The target is the chaperone NapD from an unclassified Thalassotalea.

Target sequence: MSETQEYHIASFISQIDVSQKDAAMQSIADTPGAEIHASNEQGKVVFTLEADNQGVIGQRADQLKLAPGMLTLAPVYHQYIEE

Starting binder sequence: HHHRKIKFTFYVYSKDDNGDDLDVTEVNIEVDADDIDVDNEEQLEALFDYLTSQIPGFGKGIFDYFNGDDDDDAEEALELLRAIFVKHIKKLLQ

Predicted structure:
Amino acid sequence: MSETQEYHIASFISQIDVSQKDAAMQSIADTPGAEIHASNEQGKVVFTLEADNQGVIGQRADQLKLAPGMLTLAPVYHQYIEE
Amino acid sequence: HHHRKIKFTFYVYSKDDNGDDLDVTEVNIEVDADDIDVDNEEQLEALFDYLTSQIPGFGKGIFDYFNGDDDDDAEEALELLRAIFVKHIKKLLQ
């Protein structure tokens, strides 16, 4: 039985304060639906958020913007499917 | 099965004429899911390249964000974002 549902995936690049890297990376890892894909020595982090709707992704991104060591957080693209 | 669409929003970051202030523009694109072959990773990579090439300033915004004078870091991030895009389209359609 197919049932309509939305599934949302958004990709982000953030700049973190490298002196607080452990705290910033942990905040991302603790976020439900988050996956860290890469980080570099200058504190750039590529990560994604997945959720059932765009509002949840937005709420979680807003919370991460306030996390210790999170200097900037920039969405790059967001994709989803409607059936 | 013609009604399924994949919806994309791309975020384009730009500076004004004075080089100040970052502005963000959302570019919304729809693709008919029936046009996508999830088993053809080359097609999915080409889709990313095509969509982003149609968005003025998308790449430049990524390079500006890295602000490192060296294009290697930004290019590596774009390659990763492309791979993530492919992985996630497959997940959305499966």
């Amino acid at each position: 039985m197919s049932e309509t549902q939305e599934y949302h995936i958004a990709s982000f690049i953030s700049q973190i304060d490298v002196s607080q890297k452990d705290a910033a990376m942990q905040s991302i890892a603790d976020t439900p639906g988050a996956e860290i894909h890469a980080s570099n020595e200058q504190g750039k982090v590529v990560f994604t958020l997945e959720a059932d709707n765009q509002g949840v992704i937005g709420q979680r991104a807003d919370q991460l913007k306030l996390a210790p060591g999170m200097l900037t957080l920039a969405p790059v693209y967001h994709q989803y499917i409607e059936e | 099965h013609h009604h399924r669409k994949i919806k994309f929003t791309f975020y384009v970051y730009s500076k004004d004429d004075n080089g100040d202030d970052l502005d963000v523009t959302e570019v919304n694109i729809e693709v008919d899911a029936d046009d996508i072959d999830v088993d053809n990773e080359e097609q999915l990579e080409a889709l990313f390249d095509y969509l982003t090439s149609q968005i003025p300033g998308f790449g430049k915004g990524i390079f500006d964000y890295f602000n490192g004078d060296d294009d290697d870091d930004a290019e590596e991030a774009l390659e990763l974002l492309r791979a993530i895009f492919v992985k996630h389209i497959k997940k959305l359609l499966q």

Every structure and effect described here is computed, and none has been confirmed by experiment.

## Variant 1: K7R/F85M

The predicted change in binding for K7R/F85M is a decrease. On the binder's first strand, R7 keeps lysine's backbone hydrogen bond to target Y80 but loses the salt bridge to target E82. On its third helix, M85 still touches target Y77, though without an aromatic ring. Either difference could contribute, and the starting design remains the parent sequence.

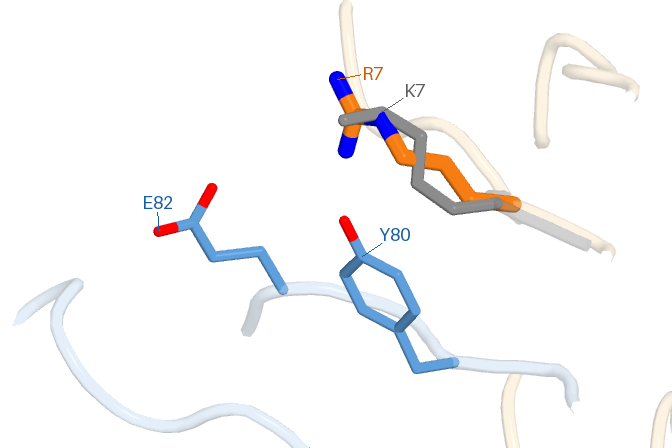
K7R beside target Y80 and E82, with the old side chain gray, the new one orange and target residues blue. Throughout, dashed lines are the polar contacts of just the one model drawn; some don't hold up in repeat predictions, and the text doesn't count them.

## Variant 2: H88M/I89W

Predicted affinity following H88M/I89W turns out lower. In the third helix, H88 lies against target I9 and T48, whereas methionine reaches only I9 and gives up histidine's polar groups. The bulky W89, like isoleucine, merely grazes target Q79, so its added surface appears to go unused. Neither change is kept.

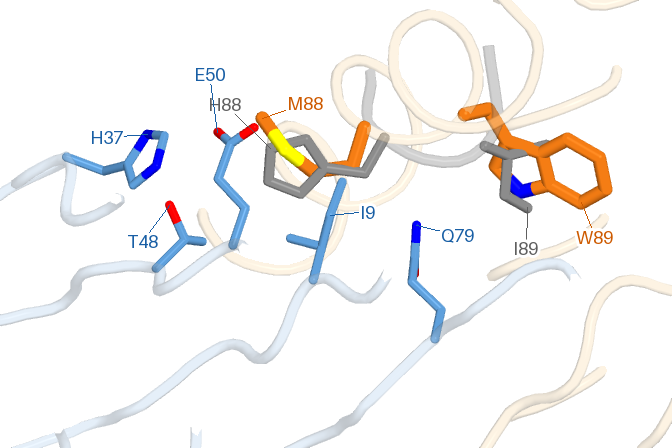
H88M/I89W near target I9, T48 and Q79.

## Variant 3: F8H/Y11L

Per the model, binding after F8H/Y11L moves downward relative to the parent sequence. Both positions lie on the first strand. Histidine preserves the contact of F8 with target Q79. Leucine retains the backbone pairing of Y11 with target V76 but no longer reaches target Y77, suggesting that a ring covers this stretch better. The pair is dropped.

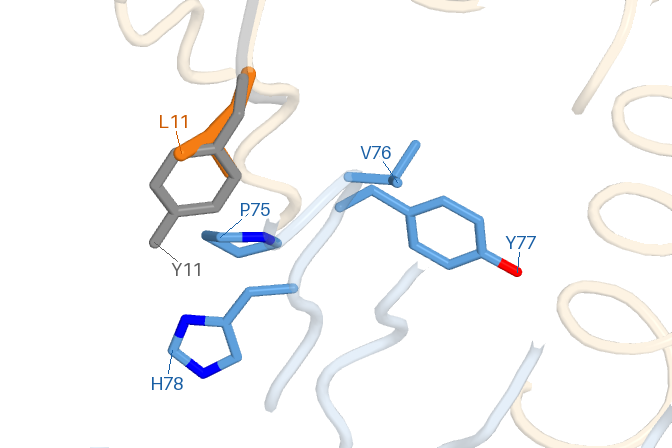
Y11L beside target P75, V76 and Y77.

## Variant 4: F66L/L92F

For F66L/L92F, the computed effect on binding is a decrease. Leucine at 66, in the second helix, holds target I13 but releases target K44. Near the binder's C-terminus, F92 adds target I81 to the contacts of leucine, while binder K5 loses its backbone bond to target E82. The larger ring may crowd this end of the interface. The parent sequence stands.

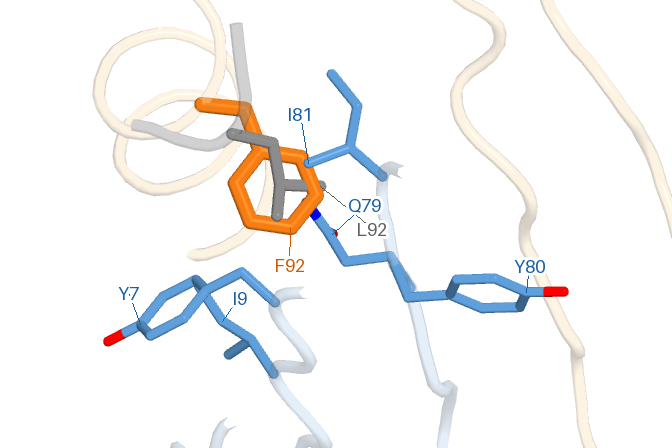
L92F among target Y7, I9, Q79, Y80 and I81.

## Variant 5: K5R/F10Y

Predicted affinity following K5R/F10Y turns out much lower. On the first strand, R5 loses the backbone bond to target E82. Y10 still meets target Y77, but binder L81 loses both its packing and its hydrogen bond there. The added hydroxyl may disturb the fit around that tyrosine, although K5R could share responsibility. Both changes are discarded.

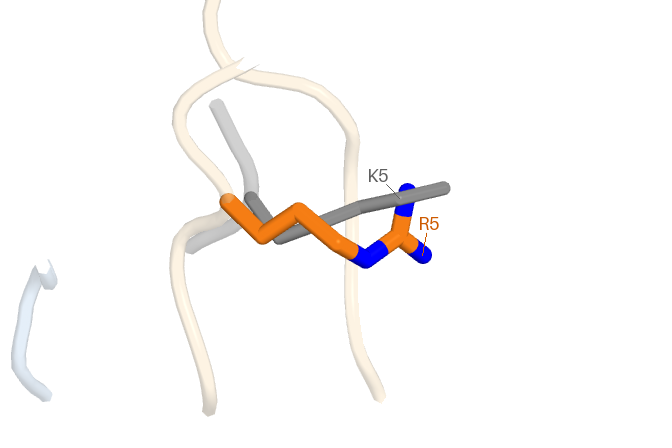
K5R, with no target residue close enough to be drawn.

## Variant 6: Y11F/F66L/K87E

Modelled binding after Y11F/F66L/K87E moves downward. F11 and L66 preserve their predecessors' contacts, though neighboring binder Y65 loses its hydrogen bond to target T72. In the third helix, K87 forms a salt bridge with target E35, and glutamate makes no steady contact. Placing an acid opposite an acid is a plausible cause, and the variant is set aside.

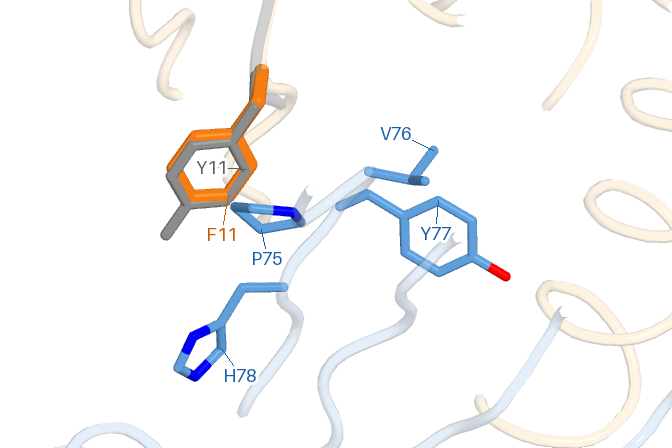
Y11F beside target P75, V76 and Y77.

## Variant 7: I84V/H88N

The predicted change in binding for I84V/H88N is an increase. The smaller V84 maintains contact with target H37. N88 gives up target T48 but keeps I9 and forms hydrogen bonds to target S11 and Q79. A compact amide, able to donate and accept such bonds, seems well matched to these polar neighbors, though its effect is not isolated. This variant becomes the parent sequence, despite losing the backbone bond from binder K5.

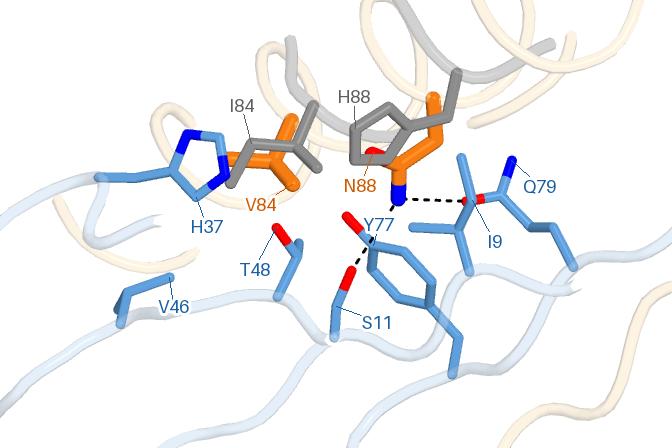
I84V/H88N near target I9, S11, H37 and Q79.

## Variant 8: A77M/I89T

Computed affinity following A77M/I89T turns out higher. Alanine at 77, in the third helix, makes no steady contact, whereas the long, flexible methionine reaches hydrophobic target residues I13 and V46. Threonine turns the glancing contact at 89 into a hydrogen bond with target Q79. Together these gains apparently outweigh contacts lost by binder F58 and Y65, and both changes are carried forward.

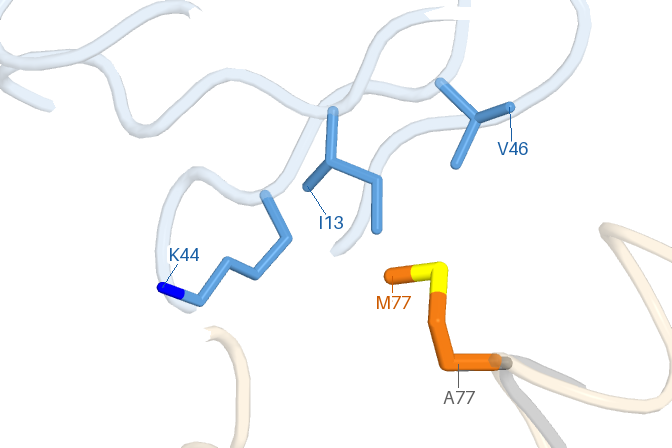
A77M near target I13, K44 and V46.

## Variant 9: R4E/F58M/L80N

Per the model, binding after R4E/F58M/L80N moves downward. In the N-terminal loop, glutamate replaces the salt bridge between R4 and target E83 with a pair of like charges. In the third helix, polar N80 loses leucine's contact with target V46, as does binder M77. Loop position 58 remains marginal. Repulsion and poorer hydrophobic cover are both likely costs, and nothing is retained.

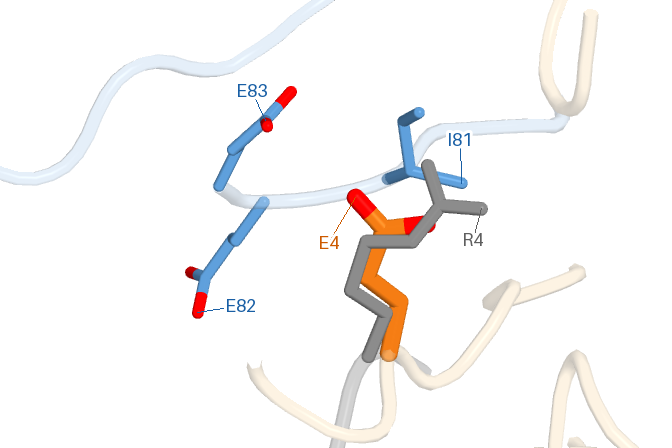
R4E beside target I81, E82 and E83.

## Variant 10: I6V/F58I/K87F

The computed effect of I6V/F58I/K87F on binding is a decrease. Position 6 hardly touches the target with either side chain, and I58 loses phenylalanine's faint contacts. F87 rests against target E35 and H37 but cannot form lysine's salt bridge. As in variant 6, removing this positive charge accompanies a decline, suggesting that packing cannot replace it. The parent sequence is unchanged.

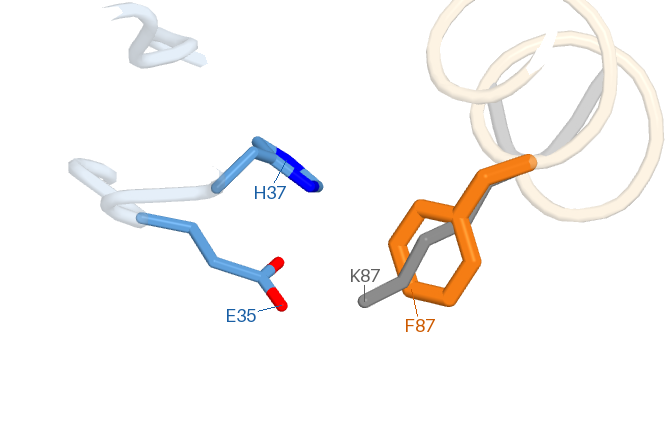
K87F beside target E35 and H37.

## Variant 11: F8I/F10Y/F58H

Predicted affinity following F8I/F10Y/F58H turns out lower. I8 and Y10 still meet target Q79 and Y77, respectively, while H58 loses only fleeting contacts. The contacts do not explain the decline, although this is the second setback involving F10Y. All three phenylalanines stay.

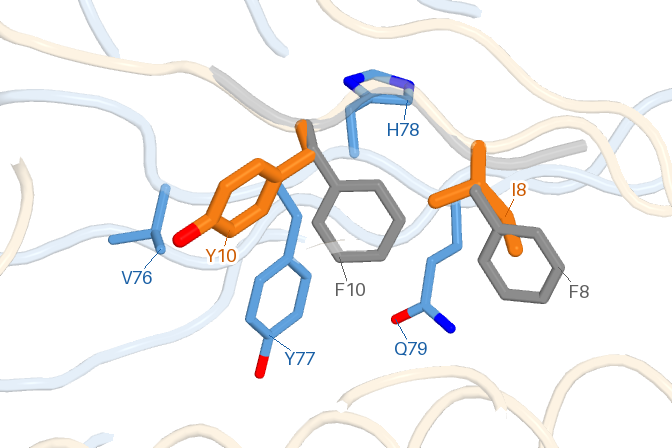
F8I/F10Y beside target Y77 and Q79.

## Variant 12: K7R/G68I/D73E

Modelled binding after K7R/G68I/D73E moves upward relative to the parent sequence. Here, unlike in variant 1, R7 preserves the salt bridge to target E82. Loop residue G68 has no steady contact, but isoleucine packs against target K44, whose long side chain offers a hydrocarbon surface. E73, longer than aspartate, just reaches target N40, Q42 and K44 from the third helix. This wider coverage may explain the gain, and all three changes enter the parent sequence.

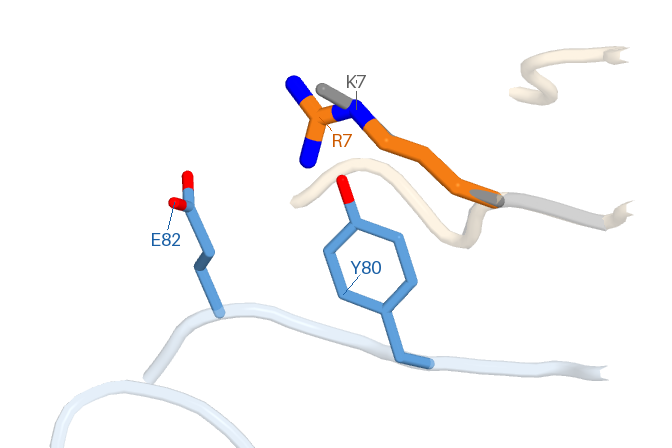
K7R beside target Y80 and E82.

## Variant 13: K5P/F66L

For K5P/F66L, the predicted change in binding is essentially none. K5 now only brushes the target, so proline has little to disrupt. F66 spreads across target I13 to Q15, K44 and T72 to A74. Leucine packs only against I13 and T72 but keeps a backbone hydrogen bond to K44. A new bond from binder E73 to target N40 may compensate. The parent sequence is retained.

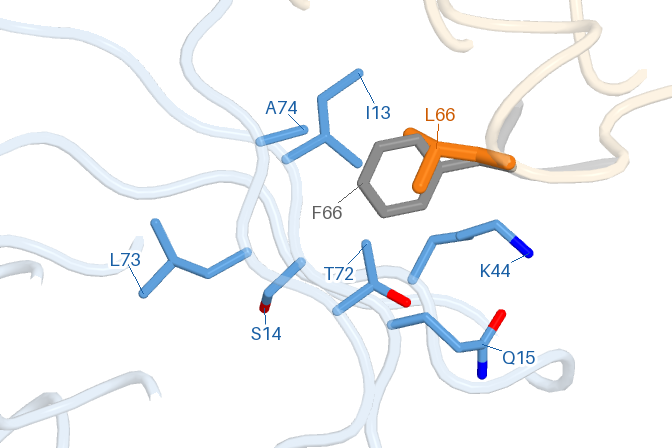
F66L near target I13, K44 and T72.

## Variant 14: Y13H/V84L

Computed affinity following Y13H/V84L turns out about the same. On the first strand, histidine preserves tyrosine's hydrogen bond to the backbone of target P75 but loses the packing against target A74. The longer L84 reaches target T48 as well as H37, and binder E73 gains a salt bridge to target K44. Gains and losses seem to balance, and neither change is adopted.

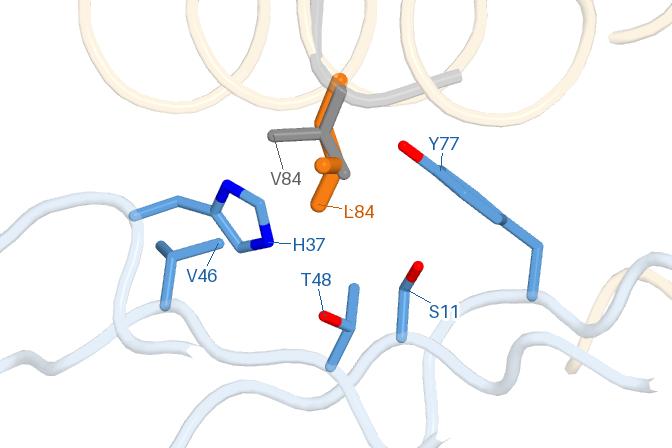
V84L near target H37 and T48.

## Variant 15: R7Y/I62L/M77L

Per the model, binding after R7Y/I62L/M77L moves neither up nor down appreciably. Tyrosine at 7 keeps the backbone pairing with target Y80 and trades the salt bridge to target E82 for packing, suggesting that this charge is dispensable. In the second helix, L62 preserves isoleucine's contacts. L77 loses target V46 but holds target I13. The parent sequence stays.

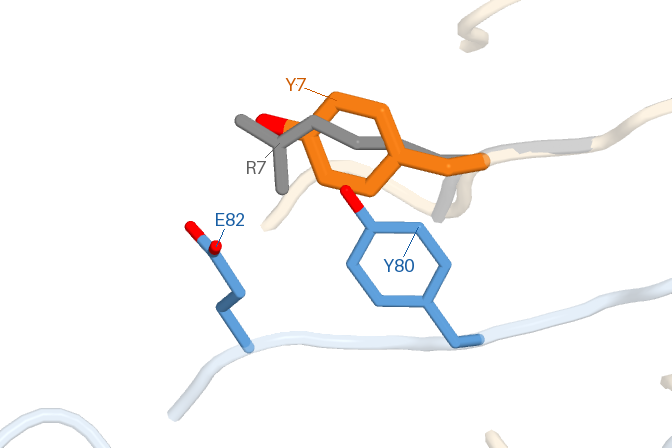
R7Y beside target Y80 and E82.

## Variant 16: L80I/F85H/L92K

The predicted change in binding for L80I/F85H/L92K is a large decrease. Isoleucine at 80 keeps leucine's contacts with target A38 and V46. H85 holds target Y77 but loses phenylalanine's packing and backbone bond with target Q79. K92 loses target Q79 and Y80 and brings a charge beside nonpolar target I9 and I81. Making two hydrophobic positions polar probably accounts for the drop, and the variant is rejected.

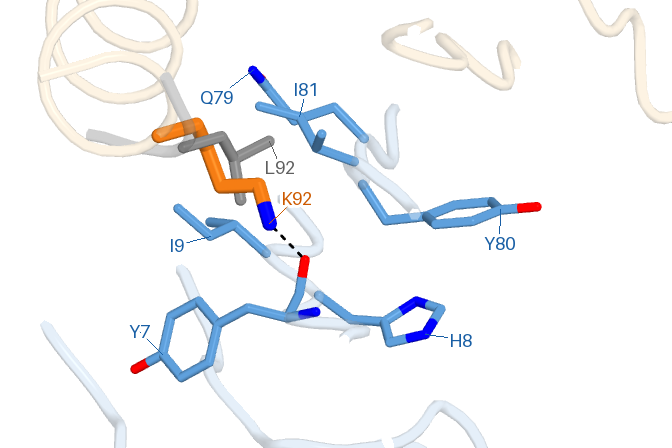
L92K among target Y7, I9, Q79, Y80 and I81.

## Variant 17: F63L/F66L/L92V

Predicted affinity following F63L/F66L/L92V turns out roughly unchanged. In the second helix, L63 gives up only a faint contact with target I13, while L66 again covers less than phenylalanine and here loses the bond to target K44. V92 releases target Q79 but keeps leucine's other partners, so a smaller hydrophobic residue appears tolerable there. No change is carried forward.

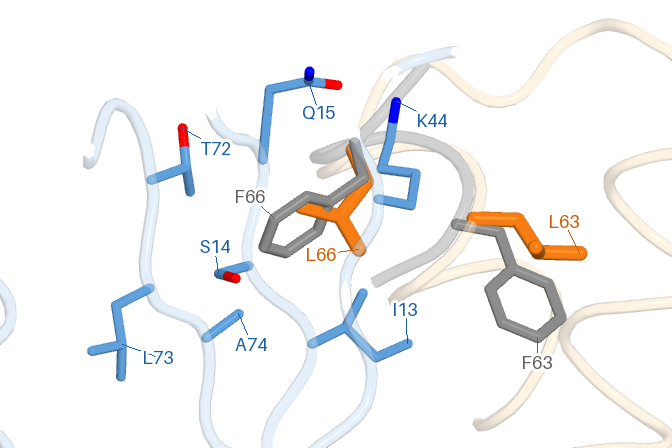
F63L/F66L near target I13, K44 and T72.

## Variant 18: I62L/F66L

Modelled binding after I62L/F66L shows little movement either way. L62 keeps target V76 but loses I13, and L66 narrows its packing to target I13 and T72. Binder E73 gains a hydrogen bond to target N40 and a salt bridge to target K44, perhaps offsetting those losses. The parent sequence holds.

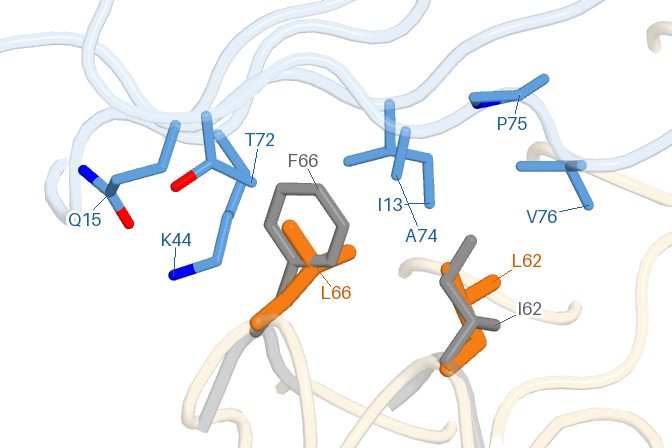
I62L/F66L near target I13, T72 and V76.

## What NapD favors in a binder

The best design is variant 12, which carries K7R/G68I/D73E/A77M/I84V/H88N/I89T and is predicted to bind far better than the starting design.

Final binder sequence: HHHRKIRFTFYVYSKDDNGDDLDVTEVNIEVDADDIDVDNEEQLEALFDYLTSQIPGFGKGIFDYFNIDDDDEAEEMLELLRAVFVKNTKKLLQ

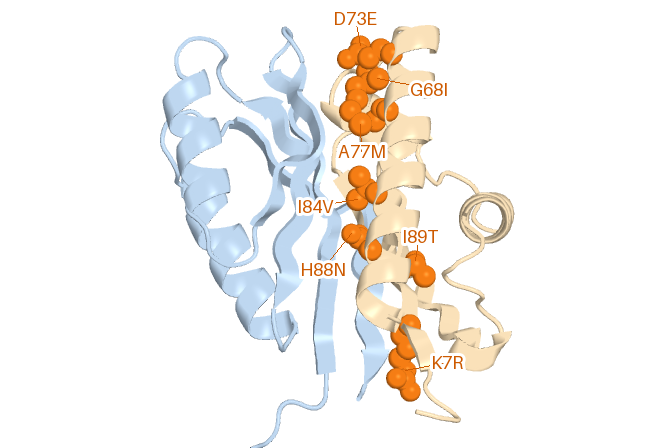
The final complex, with the target pale blue, the binder pale orange and side chains that differ from the start as orange spheres.

Because the changes come in groups, individual preferences are inferences. The predictions favor a binder strand whose backbone at 7, 9 and 11 pairs with target Y80, H78 and V76, with aromatic side chains at 8, 10 and 11. Along the third helix, they favor hydrophobic residues at 77 and 80 over target V46, at 81 and 85 against target Y77, and at 92 beside target I9. Small polar residues at 88 and 89 suit target S11 and Q79, and positive charges at 4 and 87 complement target E83 and E35. Isoleucine at 68 and glutamate at 73 extend the interface around target K44, while 62 and 66 tolerate leucine in the improved design.

The predictions argue against acids facing the target's glutamates, tyrosine at 10, large nonpolar residues at 88 and 89, and polar replacements at 80, 85 or 92.